Scientist: The target is a dinitrogenase iron-molybdenum cofactor biosynthesis domain-containing protein from Desulfovibrio vulgaris. Our antibody Fv sits mainly against a helix, with a strand and loops nearby.

Target sequence: MLFAVAAQGPMPDCLVEPVFGRADWFILVAEDGHISGAFRNPHRDDREAAGQRLVALLAAHGVTHVLCGECGSKARIVLADAGMTLAVGVGGTVRDAMLRQGVVVAGGQVGAFSG

Starting design: VH: EVQLVESGAEVKKPGASVKVSCKASGYTFTSYAIHWVRQAPGQRLEWMGWIRPDSGSTKYSQKFQDRVTITRDTSASTAYMELSSLRSEDTAIYYCARQDIIEDYGPEYTQSVTLAYWGQGTLVTVSS VL: QSALTQPASVSGSPGQSITISCTGTSSDAGTLVYLSWFQQHPGKAPKLMLYDVSKRASGVSSRFSGSKSGNTASLTISGLQAEDEADYYCSSYTTNAVFVFGGGTKLTVL

Predicted structure:
């Protein structure tokens, strides 16, 4: 399992972003708690196909689970069609959100996935 | 330099299995997914599946899911594709390809997904 | 039915420009997400030419350009040369982590 947390910044002590598709960052956390990546949302301001592009990108990173504050109805459909698990109503820091999933976020990451 | 080198051509009878290898070099093997794509003579490229070498996680095309198994050996930096219950229509060239997530830090940050590096292809011939 | 439709063939003379189209025919592939173009010479593996519609792979000539309008992407080759004679494939990457390929277009240089 690989979690993508919608985040306001690149570090696990940054706050969870309230809206999935307009998040500034995604932090990728493995089920063992190591951070396998963090990147800016390149589709935040896309006018067309933003949800499809974002979900396809998360799929390419190997994401299976998404955490955010809320998620629009169109994005929910795209995530469900991709077979991704969505948790909404998530607040606090990325570390707090992951702890509620039963995952203790470890320190820095080595050997991040690049494709 | 990034290279994907596939095993040699194979001739098989119907009902047999084939296992094609794809040895990677010039990069960190566990950092990139490997896809398998085949091409029958004169036909289009056809996606078969992928493996994440870091976890061993796989996904298969619905068409092939009953007959294909993709594996890897991280110590050998090698991916494998095994196709069972071979039929004459499985005669094709089998390619491995590395998935790249390409980041561009130009005026606007972008990411893209593509198959940037390909093996040379392995001809598998199925004939009675 | 292919999810990505390409013309079977196109032709042009040296020095001319030609365009190859790629049209999505399904909802997932029809958005042409992360659309790439590959060149394939006989007996060779596909070579990445363009990715994300219009971005050139390293070492690819600026004679190759790409665009997209609606659910149709286009590969344009200007200043056509004999070495451009090959098969050309478009591909899309779907939300299910699957690559989908077009049927391919044979380019003949006359």
């Amino acid at each position: 399992m690989l979690f993508a947390v919608a985040a306001q910044g690149p570090m696990p002590d940054c706050l969870v972003e309230p809206v999935f598709g307009r998040a500034d960052w995604f932090i990728l956390v493995a089920e063992d708690g190591h951070i396998s990546g963090a990147f800016r949302n390149p589709h935040r301001d896309d006018r067309e196909a933003a949800g499809q592009r974002l979900v396809a990108l998360l799929a390419a990173h190997g994401v299976t689970h998404v955490l955010c504050g809320e998620c629009g109805s169109k994005a929910r459909i795209v995530l469900a069609d991709a077979g991704m698990t969505l948790a909404v109503g998530v607040g606090g820091t990325v570390r707090d959100a992951m702890l509620r999933q039963g995952v203790v976020v470890a320190g820095g990451q080595v050997g991040a996935f690049s494709g | 330099e990034v290279q994907l080198v596939e095993s040699g051509a194979e001739v098989k009878k119907p009902g047999a299995s084939v296992k094609v290898s794809c040895k990677a070099s010039g990069y960190t093997f566990t950092s990139y997914a490997i896809h398998w794509v085949r091409q029958a003579p004169g036909q289009r490229l056809e996606w078969m599946g992928w493996i994440r070498p870091d976890s061993g996680s796989t996904k298969y095309s619905q068409k092939f899911q009953d007959r294909v198994t993709i594996t890897r050996d991280t110590s050998a930096s090698t991916a494998y594709m095994e196709l069972s219950s071979l039929r004459s229509e499985d005669t094709a060239i089998y390619y491995c390809a590395r998935q790249d997530i390409i980041e561009d830090y130009g005026p606007e940050y972008t990411q893209s997904v593509t198959l940037a590096y390909w093996g040379q292809g392995t001809l598998v011939t199925v004939s009675s | 039915q292919s999810a990505l439709t390409q013309p079977a063939s196109v032709s042009g003379s040296p020095g001319q420009s030609i365009t190859i189209s790629c049209t999505g025919t399904s909802s997932d592939a029809g958005t042409l997400v992360y659309l790439s173009w590959f060149q394939q010479h006989p007996g060779k593996a596909p070579k990445l030419m363009l990715y994300d519609v219009s971005k050139r792979a390293s070492g690819v000539s600026s004679r190759f350009s790409g665009s997209k309008s609606g659910n149709t992407a286009s590969l344009t080759i200007s200043g056509l040369q004999a070495e451009d004679e090959a098969d050309y494939y478009c591909s899309s990457y779907t939300t299910n982590a699957v690559f989908v390929f077009g049927g391919g277009t044979k380019l003949t240089v006359l």

Colleague: All structures and binding effects here are computed, not measured, and may be mistaken. Numbering is sequential along each chain; H: marks heavy-chain residues, L: light-chain residues, and target residues have no prefix.

Scientist: Take L:Y34L with L:Y93S. L:Tyr34 packs against His43, Ala56 and Leu57, hydrogen-bonding to His43 and the Arg53 backbone. L:Tyr93 covers Ala56 and Ala60 and bonds to the Ala60 backbone. Does this pair improve recognition?

Colleague: No, predicted recognition worsens sharply, leaving no reliable binding arrangement. Each tyrosine offers a broad ring and a far-reaching hydroxyl, which leucine and serine probably cannot replace.

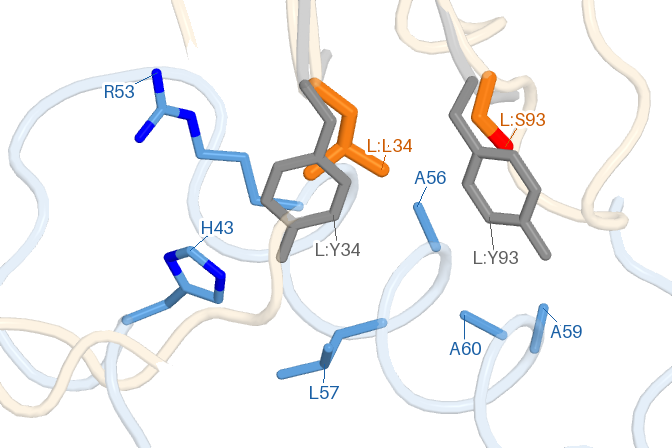
L:Y34L and L:Y93S near His43, Ala56 and Ala60, with old side chains gray, new ones orange and target residues blue. Each close-up shows one of several predicted models, with close polar atoms joined by dashes; the text follows the consensus of the predictions, so the two can differ.

Scientist: H:Arg52 bonds to the His61 backbone and touches Phe113, while H:Tyr109 rests on Arg40 and Pro42. Can you tell me whether H:R52T with H:Y109T improves or worsens binding?

Colleague: It worsens predicted binding greatly, and no dependable placement emerges. Threonine may be too short to cover Arg40 and Pro42, though either substitution could be responsible.

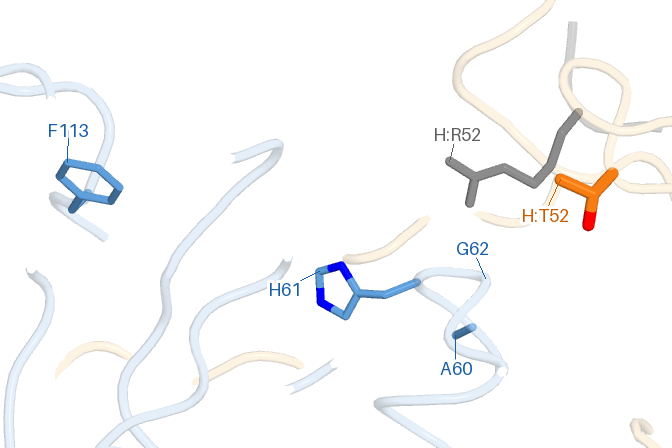
H:R52T near His61 and Phe113.

Scientist: H:Asp100 only grazes Ser114 and Gly115, and L:Ser27 has no lasting contact. Does H:D100G with L:S27Q improve binding, or is it a liability?

Colleague: It's a major predicted liability, with the Fv's position uncertain. Direct contacts don't explain that, but glycine might loosen CDR-H3, the third heavy-chain binding loop.

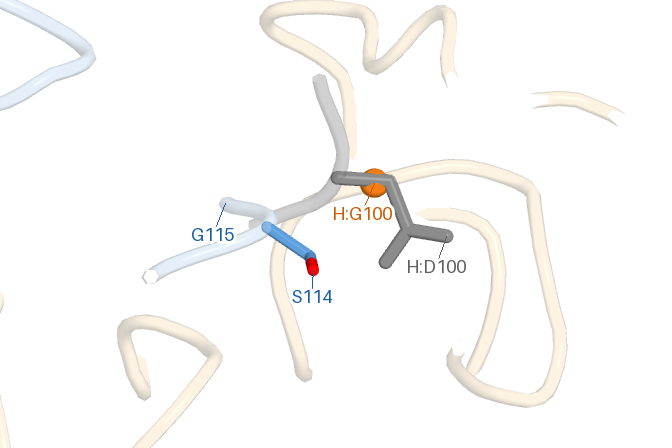
H:D100G near Ser114 and Gly115.

Scientist: Does H:D100P, at that same lightly touching aspartate, confer improved recognition alongside L:T31N? L:Thr31 just brushes Gln52.

Colleague: No, modelled recognition is far worse, without a convincing complex. Proline restricts the backbone where glycine frees it, so the aspartate may support a particular loop shape.

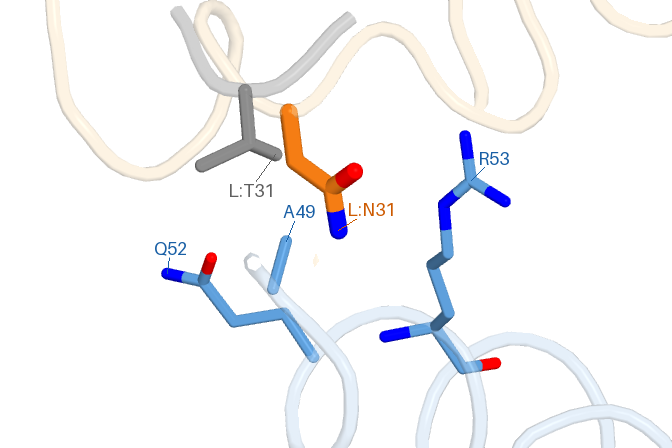
L:T31N near Gln52 and Arg53.

Scientist: H:Tyr32 packs against Ser114 and Gly115. H:Gln99 touches Gly115 and bonds to its backbone and that of Ala60. Does H:Y32L with H:Q99E improve or worsen binding?

Colleague: It worsens it severely in the prediction, which settles on no clear arrangement. Glutamine can donate hydrogen bonds to backbone carbonyls, whereas charged glutamate cannot, a plausible cause.

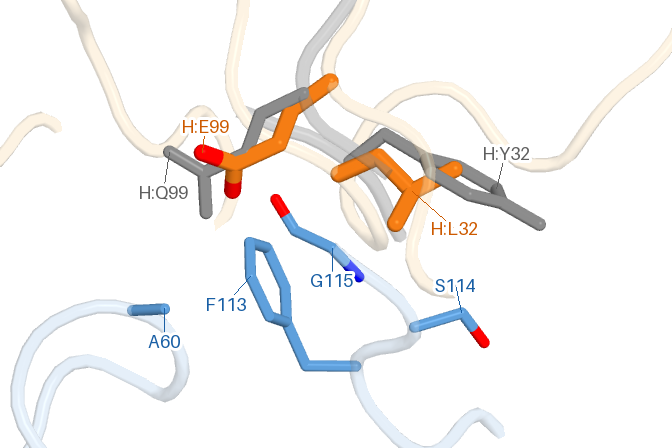
H:Y32L and H:Q99E near Ala60, Ser114 and Gly115.

Scientist: H:Ala33 makes a backbone-to-backbone bond with Gly115, and L:Thr94 skims Ala56. Does H:A33R with L:T94R improve binding, or is it a liability?

Colleague: It improves predicted binding, so both substitutions enter the working design. H:Arg33 keeps the Gly115 bond and adds one to the Ala59 backbone, H:Ser31 gains a bond to the Ala112 backbone, and L:Arg94 still only skims Ala56. Arginine's long hydrogen-bond donor may suit carbonyls near the helix end, although neither substitution is tested alone.

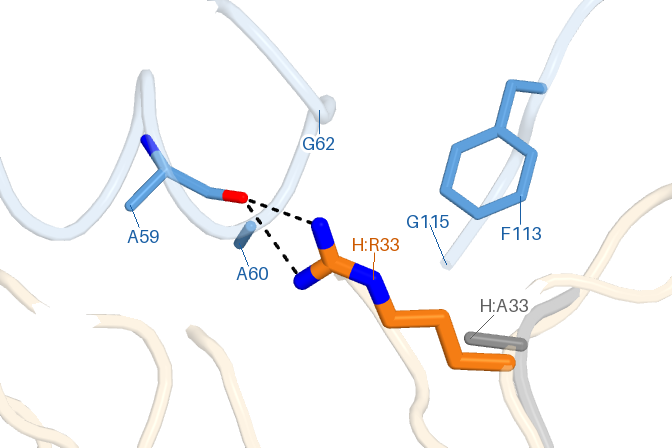
H:A33R near Ala59, Ala60 and Gly115.

Scientist: H:Ile101 packs against Ala60, His61, Ser114 and Gly115, with a backbone bond to Ser114. Does H:I101F confer improved recognition when L:R94P replaces that arginine at the edge of Ala56?

Colleague: No, computed recognition falls far below the working design's, with no trustworthy fit. Phenylalanine might crowd the helix end, or proline might distort CDR-L3.

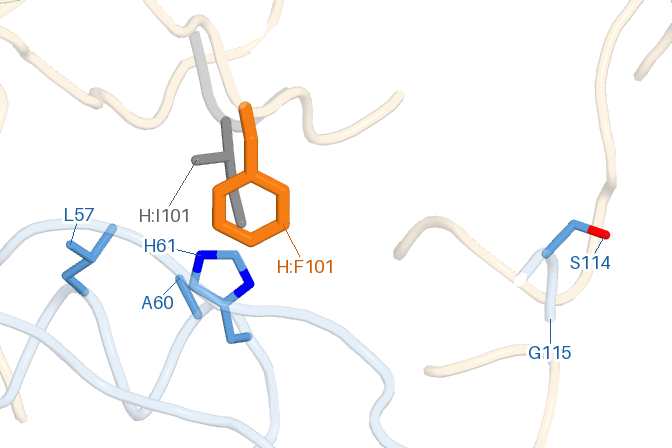
H:I101F near Ala60, His61 and Ser114.

Scientist: Can you tell me whether H:I101V, trimming that isoleucine, improves or worsens binding together with L:T95D? L:Thr95 lies against Gln52, Val55, Ala56 and Val78.

Colleague: It's predicted to worsen it greatly, and the complex is poorly defined. Aspartate would put charge against a largely nonpolar patch, and valine may leave a gap beside Ala60.

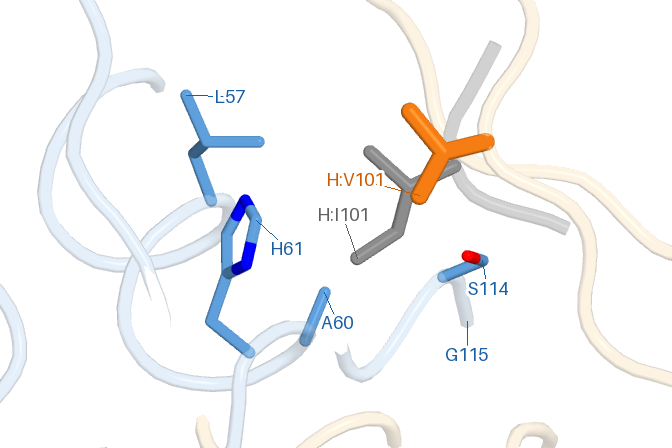
H:I101V near Ala60, His61 and Ser114.

Scientist: In the working design, H:Tyr32 touches Ser114, and H:Arg52 still meets His61 and Phe113. Does H:Y32L with H:R52M improve binding, or is it a liability?

Colleague: Neither; it's about neutral in the prediction and isn't carried forward. Neither new residue keeps steady contact, and H:Ser31 loses its bonds to Ala112, Ser114 and Gly115, while L:Asp28 gains one to Gln52. These contacts with the target's C-terminal tail therefore look dispensable. Tolerating H:Y32L here also points toward H:Q99E as the earlier problem.

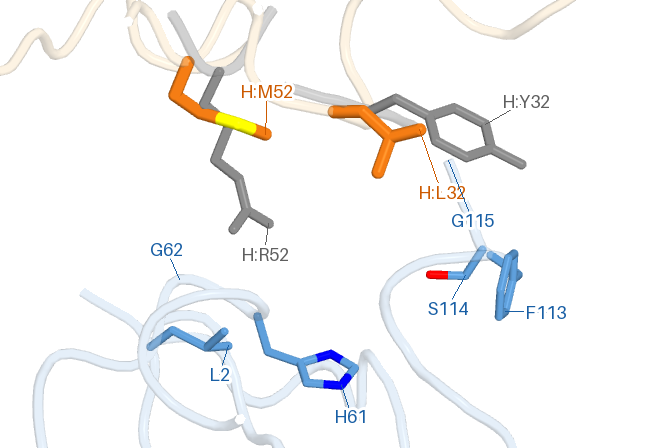
H:Y32L and H:R52M near His61, Phe113 and Ser114.

Scientist: H:Tyr109 rests on Arg40 and Pro42, and L:Ala29 makes no regular contact. Does H:Y109F with L:A29V confer improved recognition?

Colleague: No, predicted recognition worsens. H:Phe109 keeps Arg40 but loses Pro42, while L:Val29 reaches Gln52. The hydroxyl may help seat the ring, or the larger valine may shift the light-chain loop.

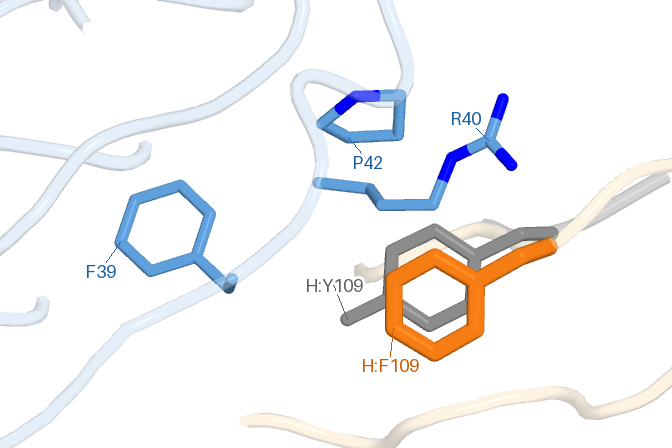
H:Y109F near Arg40 and Pro42.

Scientist: Does H:R52T with H:Q99H improve or worsen binding? The arginine meets His61 and Phe113, and the glutamine bonds to the Ala60 and Gly115 backbones.

Colleague: It worsens modelled binding drastically, with no credible placement. Since the arginine can be replaced, I suspect histidine's rigid ring cannot reproduce glutamine's bonding geometry. Still, both variants containing H:R52T fare badly, so threonine may contribute.

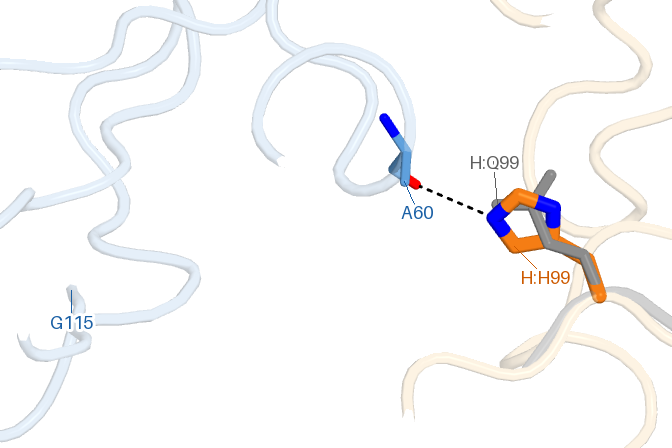
H:Q99H near Ala60 and Gly115.

Scientist: Does H:Y32H with H:I101F improve binding, or is it a liability? The tyrosine touches Ser114, and the isoleucine sits between the helix end and the tail.

Colleague: It's a large predicted liability, and the Fv finds no consistent seat. Phenylalanine has now fared poorly with different partners, supporting the idea that a ring fits badly beside Ala60 and His61.

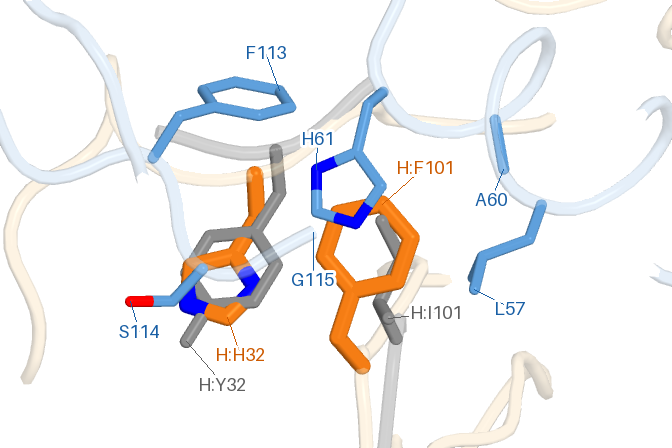
H:Y32H and H:I101F near Ala60, His61 and Ser114.

Scientist: H:Asp100 hardly meets the tail, and L:Ala29 has no steady partner. Does H:D100Y with L:A29V confer improved recognition?

Colleague: No, recognition is expected to be much worse, with the binding geometry unresolved. Glycine, proline and tyrosine all accompany large losses here, suggesting a structural role for H:Asp100. However, L:A29V also appears in another weaker variant.

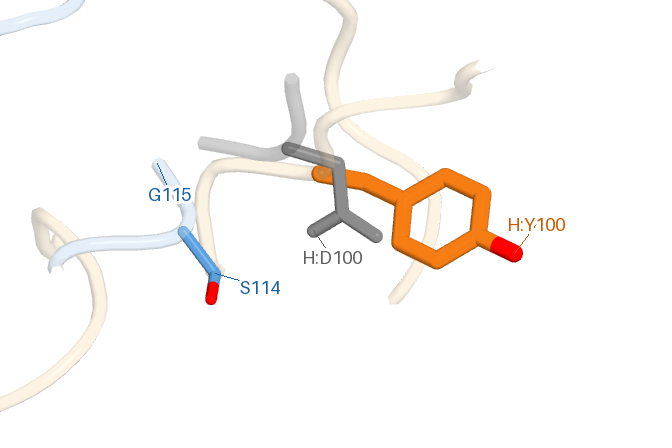
H:D100Y near Ser114 and Gly115.

Scientist: Can you tell me whether H:Y32Q with L:Y93D improves or worsens binding? H:Tyr32 touches Ser114, while L:Tyr93 covers Ala56 and Ala60 and bonds to the Ala60 backbone.

Colleague: It worsens it heavily in the model, which gives no firm arrangement. Aspartate, like serine before it, probably leaves those alanines uncovered, and it also brings charge to a nonpolar face.

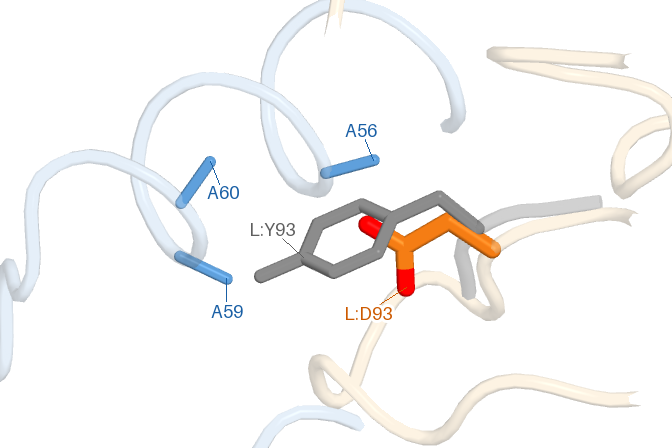
L:Y93D near Ala56, Ala59 and Ala60.

Scientist: H:Gln111 packs against Phe39, Pro42 and Leu57 and hydrogen-bonds to His61, which H:Ile101 also touches. Does H:I101T with H:Q111M improve binding, or is it a liability?

Colleague: It's a serious predicted liability, with no reliable complex. Methionine lacks glutamine's hydrogen-bonding amide, and threonine is smaller and more polar than isoleucine, so both contacts with His61 may suffer.

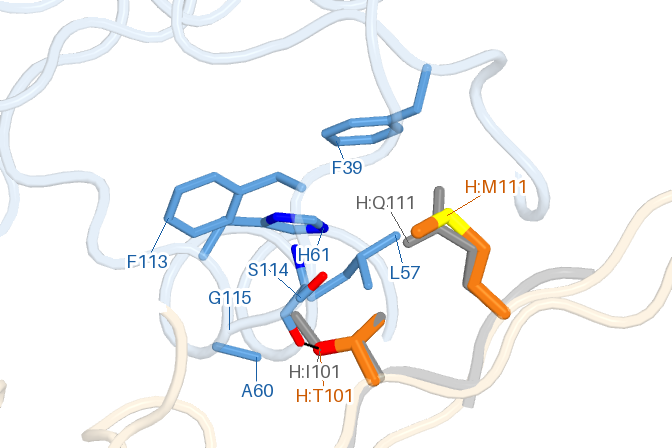
H:I101T and H:Q111M near Phe39, Leu57 and His61.

Scientist: Does H:Y32T with H:R52A confer improved recognition? Again, the tyrosine touches Ser114, and the arginine meets Phe113 and the His61 backbone.

Colleague: Yes, predicted recognition improves, and this becomes the working design. Neither new residue contacts the target steadily, and H:Ser31 loses its bonds to Ala112, Ser114 and Gly115. The contacts don't explain the gain. Leucine and methionine shed the same bonds with a neutral result, so smaller side chains may simply leave more room, perhaps for H:Arg33.

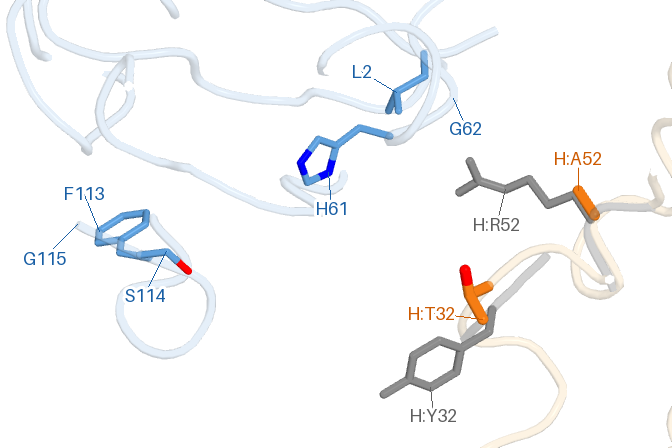
H:Y32T and H:R52A near His61, Phe113 and Ser114.

Scientist: Which design comes out best overall?

Colleague: That one, carrying H:Y32T, H:A33R, H:R52A and L:T94R. It is predicted to bind better than the starting design, with moderate confidence in its interface.

Final design: VH: EVQLVESGAEVKKPGASVKVSCKASGYTFTSTRIHWVRQAPGQRLEWMGWIAPDSGSTKYSQKFQDRVTITRDTSASTAYMELSSLRSEDTAIYYCARQDIIEDYGPEYTQSVTLAYWGQGTLVTVSS VL: QSALTQPASVSGSPGQSITISCTGTSSDAGTLVYLSWFQQHPGKAPKLMLYDVSKRASGVSSRFSGSKSGNTASLTISGLQAEDEADYYCSSYRTNAVFVFGGGTKLTVL

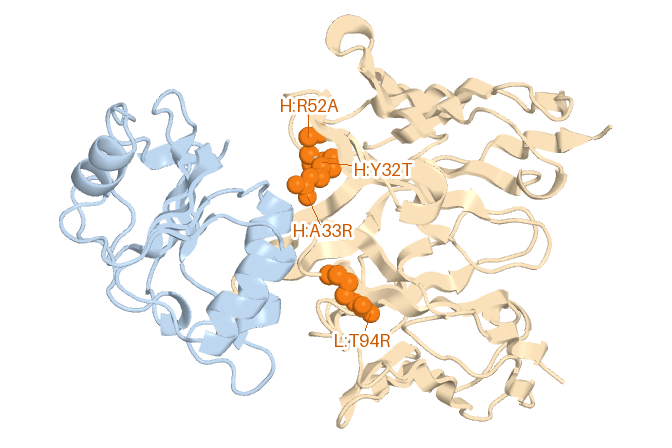
The whole final complex, with the target pale blue, the binder pale orange and side chains that differ from the start as orange spheres.

Scientist: What does this target want from a binder?

Colleague: The predictions favor nonpolar cover for the helix face around Ala56, Leu57 and Ala60, combined with hydrogen bonds to its backbone. L:Tyr34 and L:Tyr93 supply both, and L:Tyr34 also bonds to His43. Donors at H:Arg33 and H:Gln99 reach the Ala59 and Ala60 backbones, while the aliphatic H:Ile101 and H:Val113 pack against Ala60. H:Gln111 offers an amide to His61, H:Tyr109 lays a ring over Arg40 and Pro42, and the small, uncharged L:Thr95 meets Val55 and Val78.

They also favor keeping H:Asp100 and pairing the small H:Thr32 and H:Ala52, even at the cost of tail contacts. They disfavor acidic replacements facing the helix, shrinking the tyrosines at L:Tyr34, L:Tyr93 and H:Tyr109, and resizing H:Ile101. Because every variant changes a pair of residues, each single-position preference remains an inference.